The target was a bacterial protein containing the C-terminal B3-like DNA-binding domain of the type II restriction endonuclease NgoFVII.

Target sequence: MAELTLLTANGRMHSTGGLNWGSNALNHTRPYDSYIPIHIGFIRANPGLIDRKPPVQRILYFHWDDGTVMEVLFEGDGPDGYPKQIASAHHKDILGKYLRNRLGLPLNRRIEMADLISYGRTTVTIERIDALNYNVDFSV

Starting antibody Fv, numbered sequentially along each chain: VH: QVQLQQSGAELMKPGASVKISCKSTGYTFTSDVVEWIKQRPGHGLEWIGEIIPALNETNYNEKFKGKATFTADTSSNTAYMQLSSLTFEDSAVYYCARIPENDWDEDSYYWGQGTSVTVSS VL: DIVMTQSPSSLSASLGGRVTITCKASQDIHKLVGWYQHRPGKGPRLLIHYADALQPGIPSRFSGGGSGRDYSFNISNLEPEDIATYYCLQEALGPTFGGGTKLEIK

Folding the sequences together gives this model.
């Protein structure tokens, strides 16, 4: 089991990425589009938790602590063939709406550091079940 | 290797205003955060605030509200900080910084070289 | 504002030695603290984020730890290039720096 941050590599709230990816329409995003970053430090600290990207993109499954099962993609081109981020498959705002609802926040506003601190965590706990399935815990 | 170029030193009188520029070179100015930091001689560092240039959204340290004003011009890859109603306590070196949001696109932090502002009568 | 009380304000240590710098926050900051190195004539450099996570390319002789309000930063096997002022920075609510620690090596 490992702690996967929702924050930037420097421990900060994203400006126009991560949970606030949809806040910048200039990046051709929809409102609430979100991703969870996969930092190189996380990959290096947790060998075998994240695979290199396969030649054909593959749908993975997040089994959330509340019983929600979400289709996700490990996407983006990181060093050594690793993905850079996790986004919901089909529509990137599925993850964003889900996390905003868990935080108890109105949709369509920027998420601030204070929102995560008030909720009680800035990470998700992730555990690999098998090649396609992960347990993910966002409870406090 | 410097990737943020700040404007030169400024000698200012009390009560005046000064505008410091921070130009990104060799890197396309994007939706990343530009931060501003103050260093007075004999004092530590103070975070002044930040701007998201693509959104023209700002966040100020409460201590600097009314003192500092951030703007940006994305077409010229330049961020600006204006300091108003200058006093001797505004005499400092001011840094702009772009701090990467991820570790997969950037190998290092980018800091400007600093801009010295001296306020004297 | 969250106040970061950094100790000590200055240190003198021998080459190859070990130093410890502490920061105490005025409230729980949930490990949202970074440690910066500021050498004269250069911009600050981030060494550690999230209390204990080394930045890429930073030697393992730098380390950090802590939780809640109490955080520490350690340098072992001190080298001449470690002469600098070190700062903690909390990023939980409106970022604030600690007062800094000036390190000298003798």
């Amino acid at each position: 089991m490992a702690e996967l941050t929702l924050l930037t590599a420097n421990g900060r709230m994203h400006s126009t990425g991560g949970l606030n990816w949809g806040s910048n329409a200039l990046n051709h995003t929809r409102p609430y589009d979100s991703y969870i970053p996969i930092h190189i430090g996380f990959i290096r600290a947790n060998p075998g938790l994240i695979d290199r990207k396969p030649p054909v993109q593959r749908i993975l499954y997040f089994h959330w602590d509340d019983g929600t099962v979400m289709e996700v993609l490990f996407e983006g081109d990181g060093p050594d063939g690793y993905p850079k981020q996790i986004a919901s498959a089909h529509h990137k705002d599925i993850l964003g709406k889900y996390l905003r609802n868990r935080l108890g926040l109105p949709l369509n506003r920027r998420i601030e550091m204070a929102d995560l601190i008030s909720y009680g965590r800035t990470t998700v706990t992730i555990e690999r079940i098998d090649a396609l399935n992960y347990n993910v815990d966002f409870s406090v | 290797q410097v990737q943020l170029q700040q404007s030169g030193a400024e000698l200012m009188k009390p009560g005046a205003s000064v505008k410091i520029s921070c130009k990104s070179t060799g890197y396309t100015f994007t939706s990343d955060v530009v931060e501003w930091i103050k260093q007075r001689p004999g004092h530590g560092l103070e975070w002044i605030g930040e701007i998201i240039p693509a959104l023209n959204e700002t966040n100020y340290n409460e201590k600097f509200k009314g003192k500092a004003t951030f703007t940006a011009d994305t077409s010229s890859n330049t961020a600006y900080m204006q300091l108003s109603s200058l006093t001797f306590e505004d005499s400092a070196v001011y840094y702009c910084a772009r701090i990467p949001e991820n570790d997969w696109d950037e190998d290092s932090y980018y800091w400007g070289q600093g801009t010295s502002v001296t306020v004297s009568s | 504002d969250i106040v970061m009380t950094q100790s000590p304000s200055s240190l003198s240590a021998s080459l190859g030695g070990r130093v410890t710098i502490t920061c105490k926050a005025s409230q729980d900051i949930h490990k949202l603290v970074g440690w910066y190195q500021h050498r004269p004539g250069k911009g600050p450099r981030l060494l550690i984020h999230y209390a204990d996570a080394l930045q890429p390319g930073i030697p393992s002789r730098f380390s950090g730890g802590g939780s809640g309000r109490d955080y520490s930063f350690n340098i072992s096997n001190l080298e001449p290039e470690d002469i600098a002022t070190y700062y903690c920075l909390q990023e939980a609510l409106g970022p604030t720096f600690g007062g800094g620690t000036k390190l000298e090596i003798k």

All structures were computed rather than measured, and every effect on binding is a prediction drawn from them.

## Round 1: heavy Asp103

Heavy Asp103Leu was flagged as a possible affinity loss and was not kept. The aspartate, in CDR-H3, had lain against target Ala9, His39 and Ile40 and hydrogen-bonded to the backbone of Ile40 and Gly41. A leucine side chain cannot accept such bonds, which may explain the loss, although the variant could not be placed reliably.

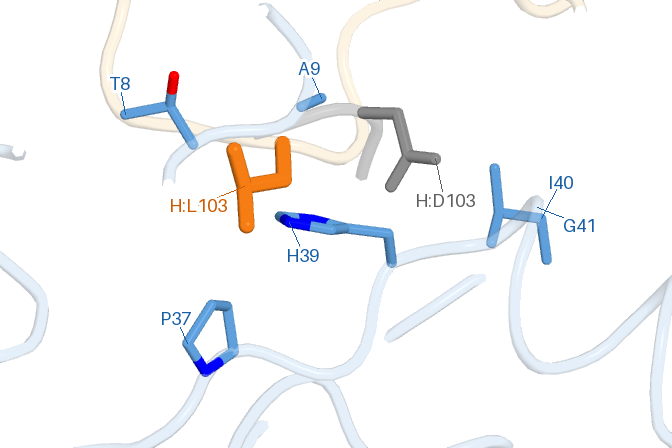
Heavy Asp103Leu, with the old side chain in gray, the new one in orange and target residues, including Ala9, His39, Ile40 and Gly41, in blue. Throughout, dashed lines are the polar contacts of just the one model drawn; only those that persist from model to model count as bonds in the text.

## Round 2: light Leu32

Next to the best design so far, the light Leu32Arg variant was predicted to bind far worse and was discarded. This CDR-L1 leucine had rested on target Met113 and Ile117. No dependable model of the new complex emerged, but a long, charged side chain probably suited that hydrophobic patch poorly.

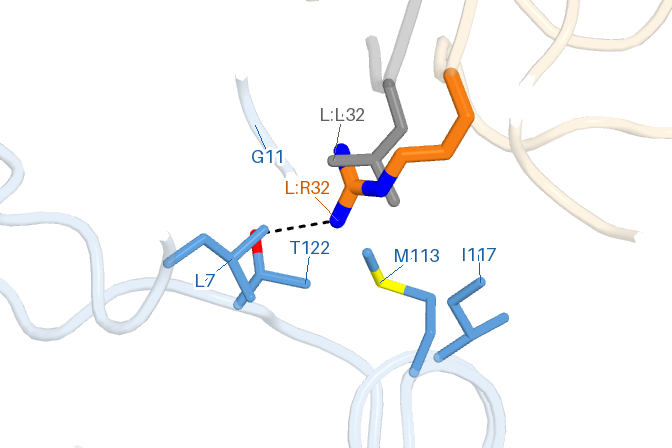
Light Leu32Arg with target Leu7, Gly11, Met113 and Ile117.

## Round 3: heavy Glu101

Heavy Glu101Asp was predicted to leave binding about unchanged, and glutamate was retained. In CDR-H3 it had contacted target Thr8 and His14 and hydrogen-bonded to Ala9 and Ser15. The shorter aspartate lost Thr8 and Ala9 but kept His14 and Ser15 and bonded to Thr16, while nearby contacts rearranged. Either carboxylate apparently suited this polar target loop.

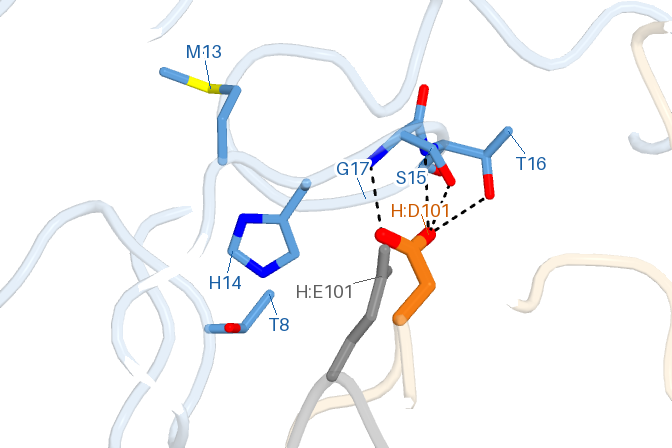
Heavy Glu101Asp with target Thr8, His14, Ser15 and Thr16.

## Round 4: light Gln55

The computed outcome of light Gln55Leu was a loss of binding, so it was not adopted. The CDR-L2 glutamine had only grazed target Ala9 and Asn10, and the variant's placement was uncertain. A polar group may be preferable here, but such marginal contacts did not explain the result.

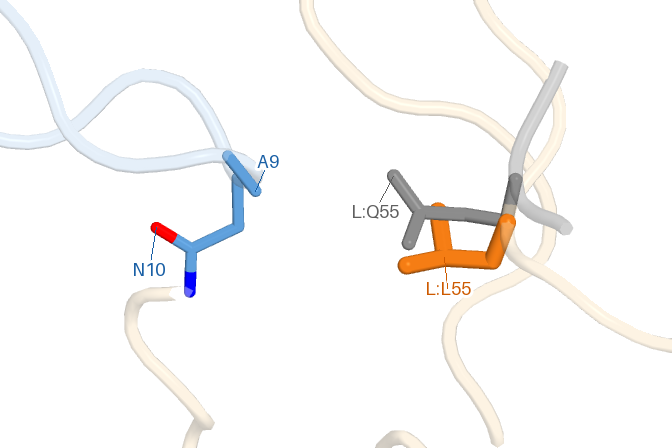
Light Gln55Leu with target Ala9 and Asn10.

## Round 5: heavy Glu101

With heavy Glu101Ile, predicted engagement of the target fell sharply, and the starting design remained the best so far. The variant had no well-defined binding geometry. Unlike glutamate and aspartate, isoleucine offers no side-chain hydrogen bonds to target Ser15, suggesting that polarity mattered more here than exact length.

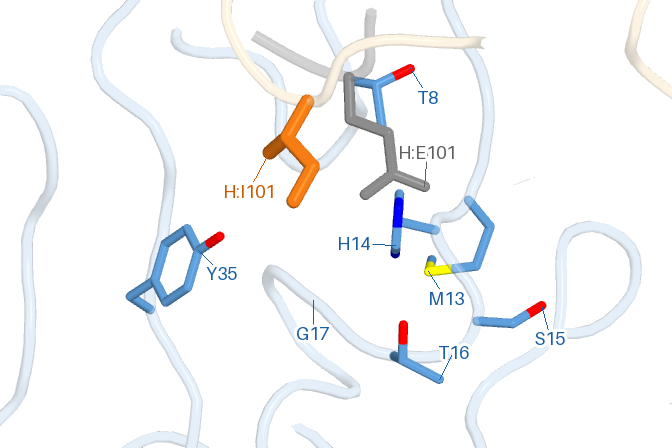
Heavy Glu101Ile with target His14, Ser15, Thr16 and Tyr35.

## Round 6: heavy Ile99

Heavy Ile99Lys registered as roughly neutral for predicted affinity and was not carried forward. The CDR-H3 isoleucine had touched target Asn10, whereas lysine lay along target Arg12. The new packing may have offset the cost of bringing like charges together.

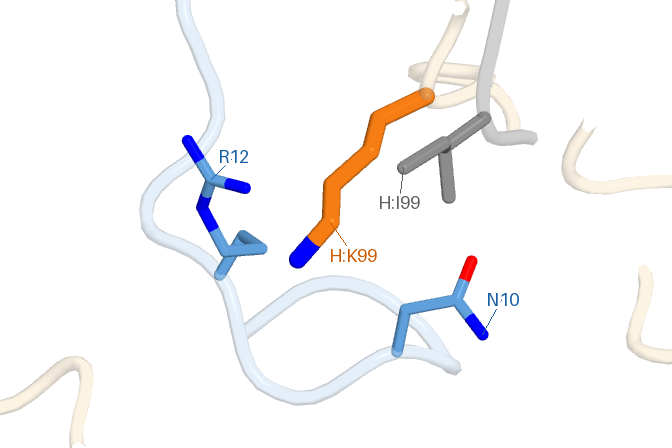
Heavy Ile99Lys with target Asn10 and Arg12.

## Round 7: heavy Ser31 and light His30

The variant combining heavy Ser31Gln and light His30Phe was predicted to bind far better than the best design so far, and replaced it. In CDR-L1, histidine had contacted only target Ile117, while phenylalanine also reached Gly120 and Arg121. In CDR-H1, a backbone hydrogen bond to target Ser15 gave way to a glancing contact with Thr16. Elsewhere, heavy Asp103 gained hydrogen bonds to target His14 and Tyr35, and heavy Glu101 lost contacts with target Thr8 and Ala9. Broader packing by the nonpolar ring was a plausible contributor, but neither substitution was tested alone.

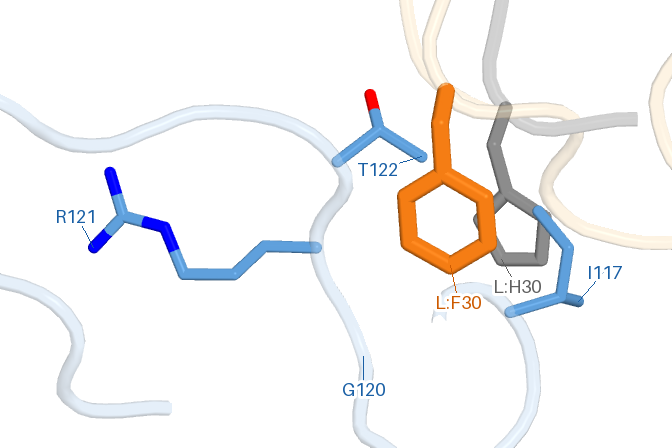
Light His30Phe with target Ile117, Gly120, Arg121 and Thr122.

## Round 8: heavy Gln31, heavy Glu106 and light Pro95

Together, heavy Gln31Arg, heavy Glu106Pro and light Pro95Glu were predicted to make a better binder, and all were kept. Light position 95, in CDR-L3, went from no persistent contact to a salt bridge with target Arg12. Heavy position 106, in CDR-H3, traded a salt bridge with target Arg44 for packing against Ala9. Heavy Arg31 stayed peripheral, brushing target Thr16 and Asn27, while heavy Trp104 gained a main-chain hydrogen bond with target Ile40. The new charge pair or a proline-stiffened loop could have helped, but their effects were not separable.

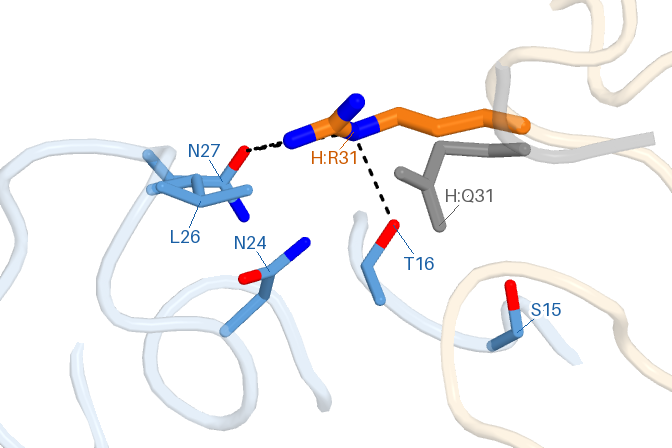
Heavy Gln31Arg with target Ser15, Thr16, Asn24 and Asn27.

## Round 9: heavy Arg31

The modelled outcome of heavy Arg31Asp was essentially no change in binding, so arginine stayed. Aspartate turned a faint contact with target Thr16 into a hydrogen bond, and heavy Glu101 also gained bonds to that threonine. Such surface bonds may do little more than replace bonds to water.

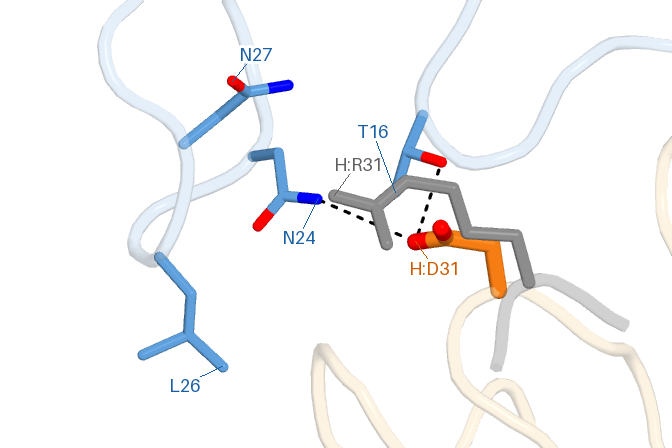
Heavy Arg31Asp with target Thr16, Asn24, Leu26 and Asn27.

## Round 10: light Phe30 and light Tyr50

With light Phe30His and light Tyr50Ser, predicted engagement weakened greatly, and both were rejected. Histidine kept target Ile117 but lost Gly120 and Arg121. In CDR-L2, tyrosine had only skimmed target Thr123, and serine was similarly marginal at Gly11. Among other shifts, heavy Glu50 lost its salt bridge with target Arg12. The result agreed with round 7 in suggesting a preference for light Phe30, although removing the tyrosine could also have contributed.

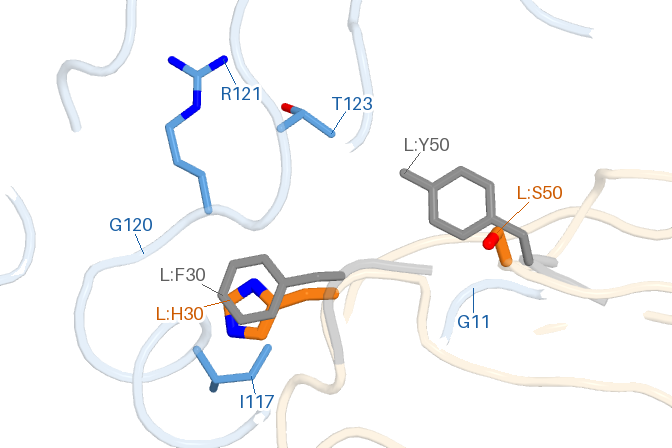
Light Phe30His and light Tyr50Ser with target Gly11, Ile117, Gly120, Arg121 and Thr123.

## Round 11: heavy Glu57

Heavy Glu57Ile was flagged as a predicted affinity gain and was carried forward. The CDR-H2 glutamate had formed a salt bridge with target Arg110, and isoleucine packed against that residue instead. Heavy Glu101 also gained hydrogen bonds to the backbone of target Thr16 and Gly17. Arginine offers a hydrocarbon stem as well as a charge, and nonpolar contact may have been worth more than an ion pair that must shed water to form.

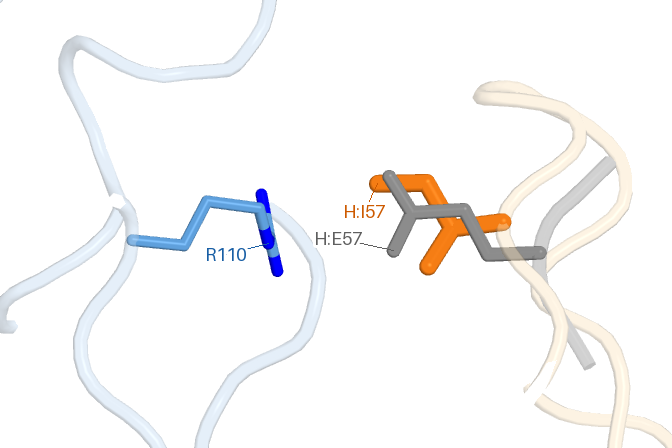
Heavy Glu57Ile with target Arg110.

## Round 12: heavy Glu101

Compared with the best design so far, the heavy Glu101Leu variant was expected to bind worse and was dropped. Glutamate had hydrogen-bonded to target Ser15, Thr16 and Gly17, whereas leucine scarcely reached Ser15. Heavy Ile57 also lost contact with target Arg110. Taken with rounds 3 and 5, this pointed to a need for a hydrogen-bond acceptor here.

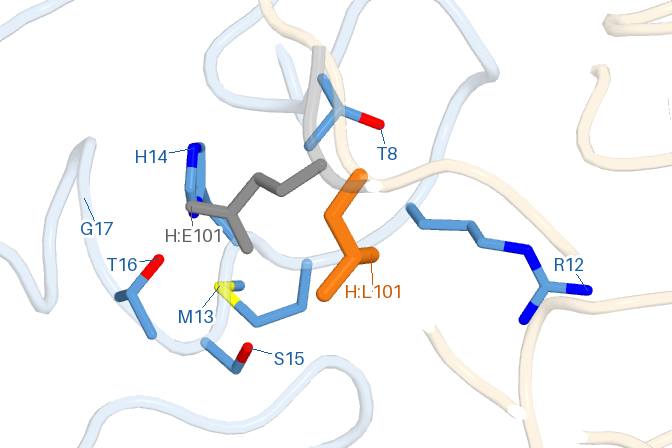
Heavy Glu101Leu with target His14, Ser15, Thr16 and Gly17.

## Round 13: light Glu91

Light Glu91Ile was predicted to yield a better binder and was adopted. This CDR-L3 position exchanged a salt bridge with target Arg12 for packing against it. Heavy Tyr109 gained packing and a hydrogen bond with the same arginine, while heavy Glu50 lost its salt bridge to it. With heavy Glu35 and light Glu95 available to balance the charge, a nonpolar wall may have served better than another carboxylate.

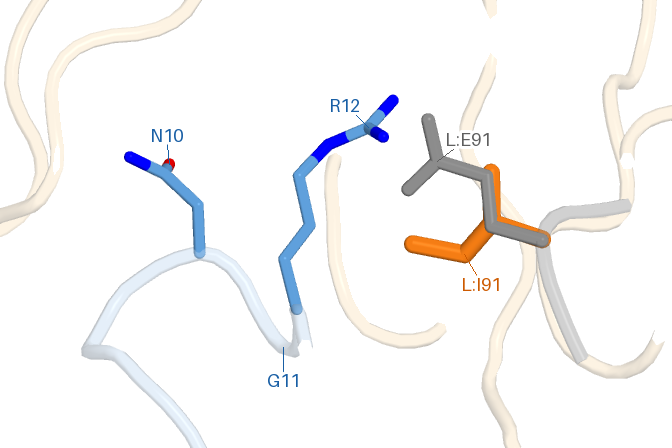
Light Glu91Ile with target Asn10, Gly11 and Arg12.

## Round 14: heavy Pro100

The computed outcome of heavy Pro100Glu was improved binding, and the substitution was kept. The proline had lightly touched target Asn10, and glutamate made no lasting contact, so direct interactions did not explain the gain. Removing proline may have let CDR-H3 settle differently. Heavy Asp103 gained a salt bridge with target Lys84, while the loop lost hydrogen bonds to target Ala9, His14 and Thr16. Heavy Leu55 also came to rest on target Ser23.

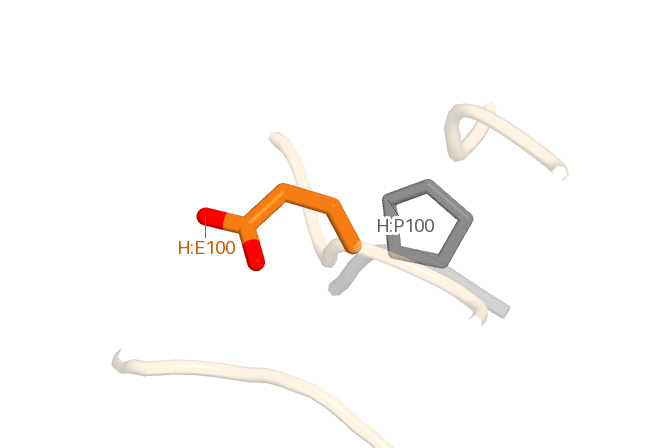
Heavy Pro100Glu, with no target residue near enough to be drawn.

## Round 15: heavy Arg31

With heavy Arg31Leu, predicted engagement stayed about level, and arginine was again retained. Leucine gave up faint contacts with target Ser15 and Thr16, and heavy Leu55 lost target Ser23. The similar results for arginine, aspartate and leucine suggested a tolerant position at the rim of the interface.

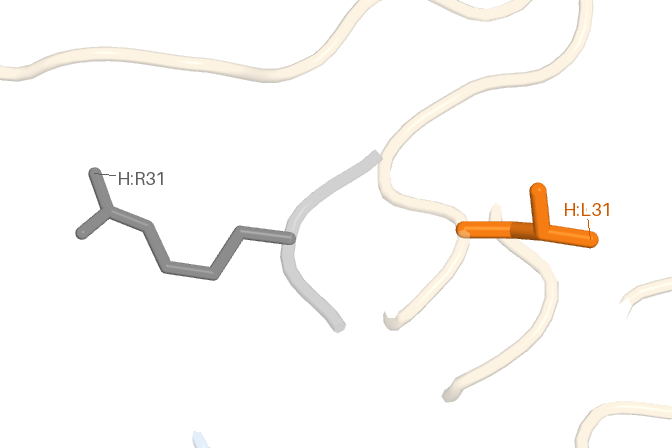
Heavy Arg31Leu, with the old binder superimposed on the new pose and no target residue near enough to be drawn.

## Round 16: heavy Asp105

Heavy Asp105Trp registered as making little difference to predicted affinity and was not kept. The CDR-H3 aspartate had been at the edge of contact with target Ala9 and Ile40, and tryptophan packed against Ile40. Heavy Arg31 and heavy Asp103 gained hydrogen bonds to target Tyr35, but heavy Asp103 lost its salt bridge with target Lys84. These gains and losses may have cancelled.

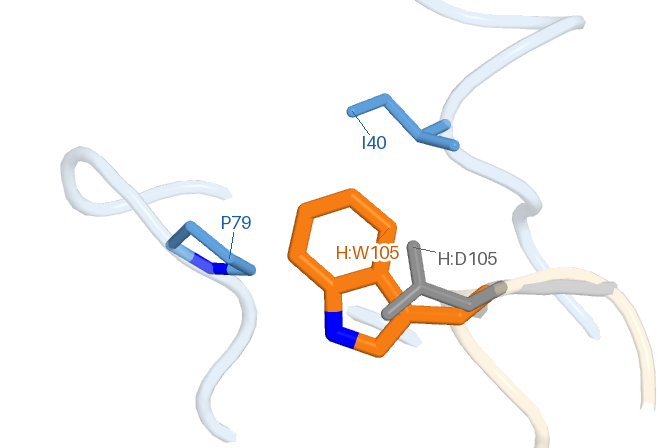
Heavy Asp105Trp with target Ile40 and Pro79.

## Design and target preferences

The best design overall came from round 14 and was predicted to bind far better than the start, with a confidently modelled interface. It carried heavy Ser31Arg, Glu57Ile, Pro100Glu and Glu106Pro, and light His30Phe, Glu91Ile and Pro95Glu.

Final sequence: VH: QVQLQQSGAELMKPGASVKISCKSTGYTFTRDVVEWIKQRPGHGLEWIGEIIPALNITNYNEKFKGKATFTADTSSNTAYMQLSSLTFEDSAVYYCARIEENDWDPDSYYWGQGTSVTVSS VL: DIVMTQSPSSLSASLGGRVTITCKASQDIFKLVGWYQHRPGKGPRLLIHYADALQPGIPSRFSGGGSGRDYSFNISNLEPEDIATYYCLQIALGETFGGGTKLEIK

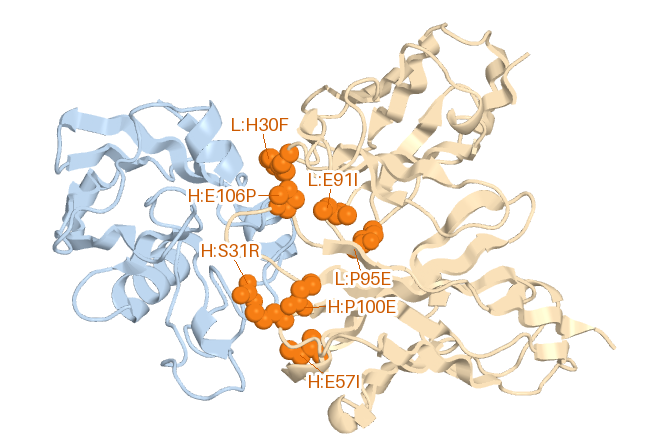
The final complex, with the target in pale blue, the binder in pale orange and side chains that differ from the start as orange spheres.

The predictions favored hydrophobic side chains around target Met113, Ala114 and Ile117, supplied by light Phe30, Leu32, Ala92 and Leu93, although the phenylalanine was never tested in isolation. At target Arg12 they favored a mixed environment, with charge from heavy Glu35 and light Glu95 and packing from heavy Ile99 and light Ile91. At target Arg110, they preferred heavy Ile57 to a salt-bridging glutamate.

The target's polar surfaces were matched by polar partners: a carboxylate at heavy 101 for target Ser15, heavy Asp103 for target Lys84, and light Gln55 for target Asn10. Glutamate was favored over proline at heavy 100, probably indirectly. Heavy Trp104, against target Ile40 and Pro79, and heavy Asp107, against target Thr8 and Asn10, also carried the modelled interface but were never varied. Single substitutions at heavy 31, 99 and 105 changed little.

The predictions argued against aliphatic replacements at heavy 101, heavy 103 and light 55, against arginine at light 32, and against combining histidine at light 30 with serine at light 50.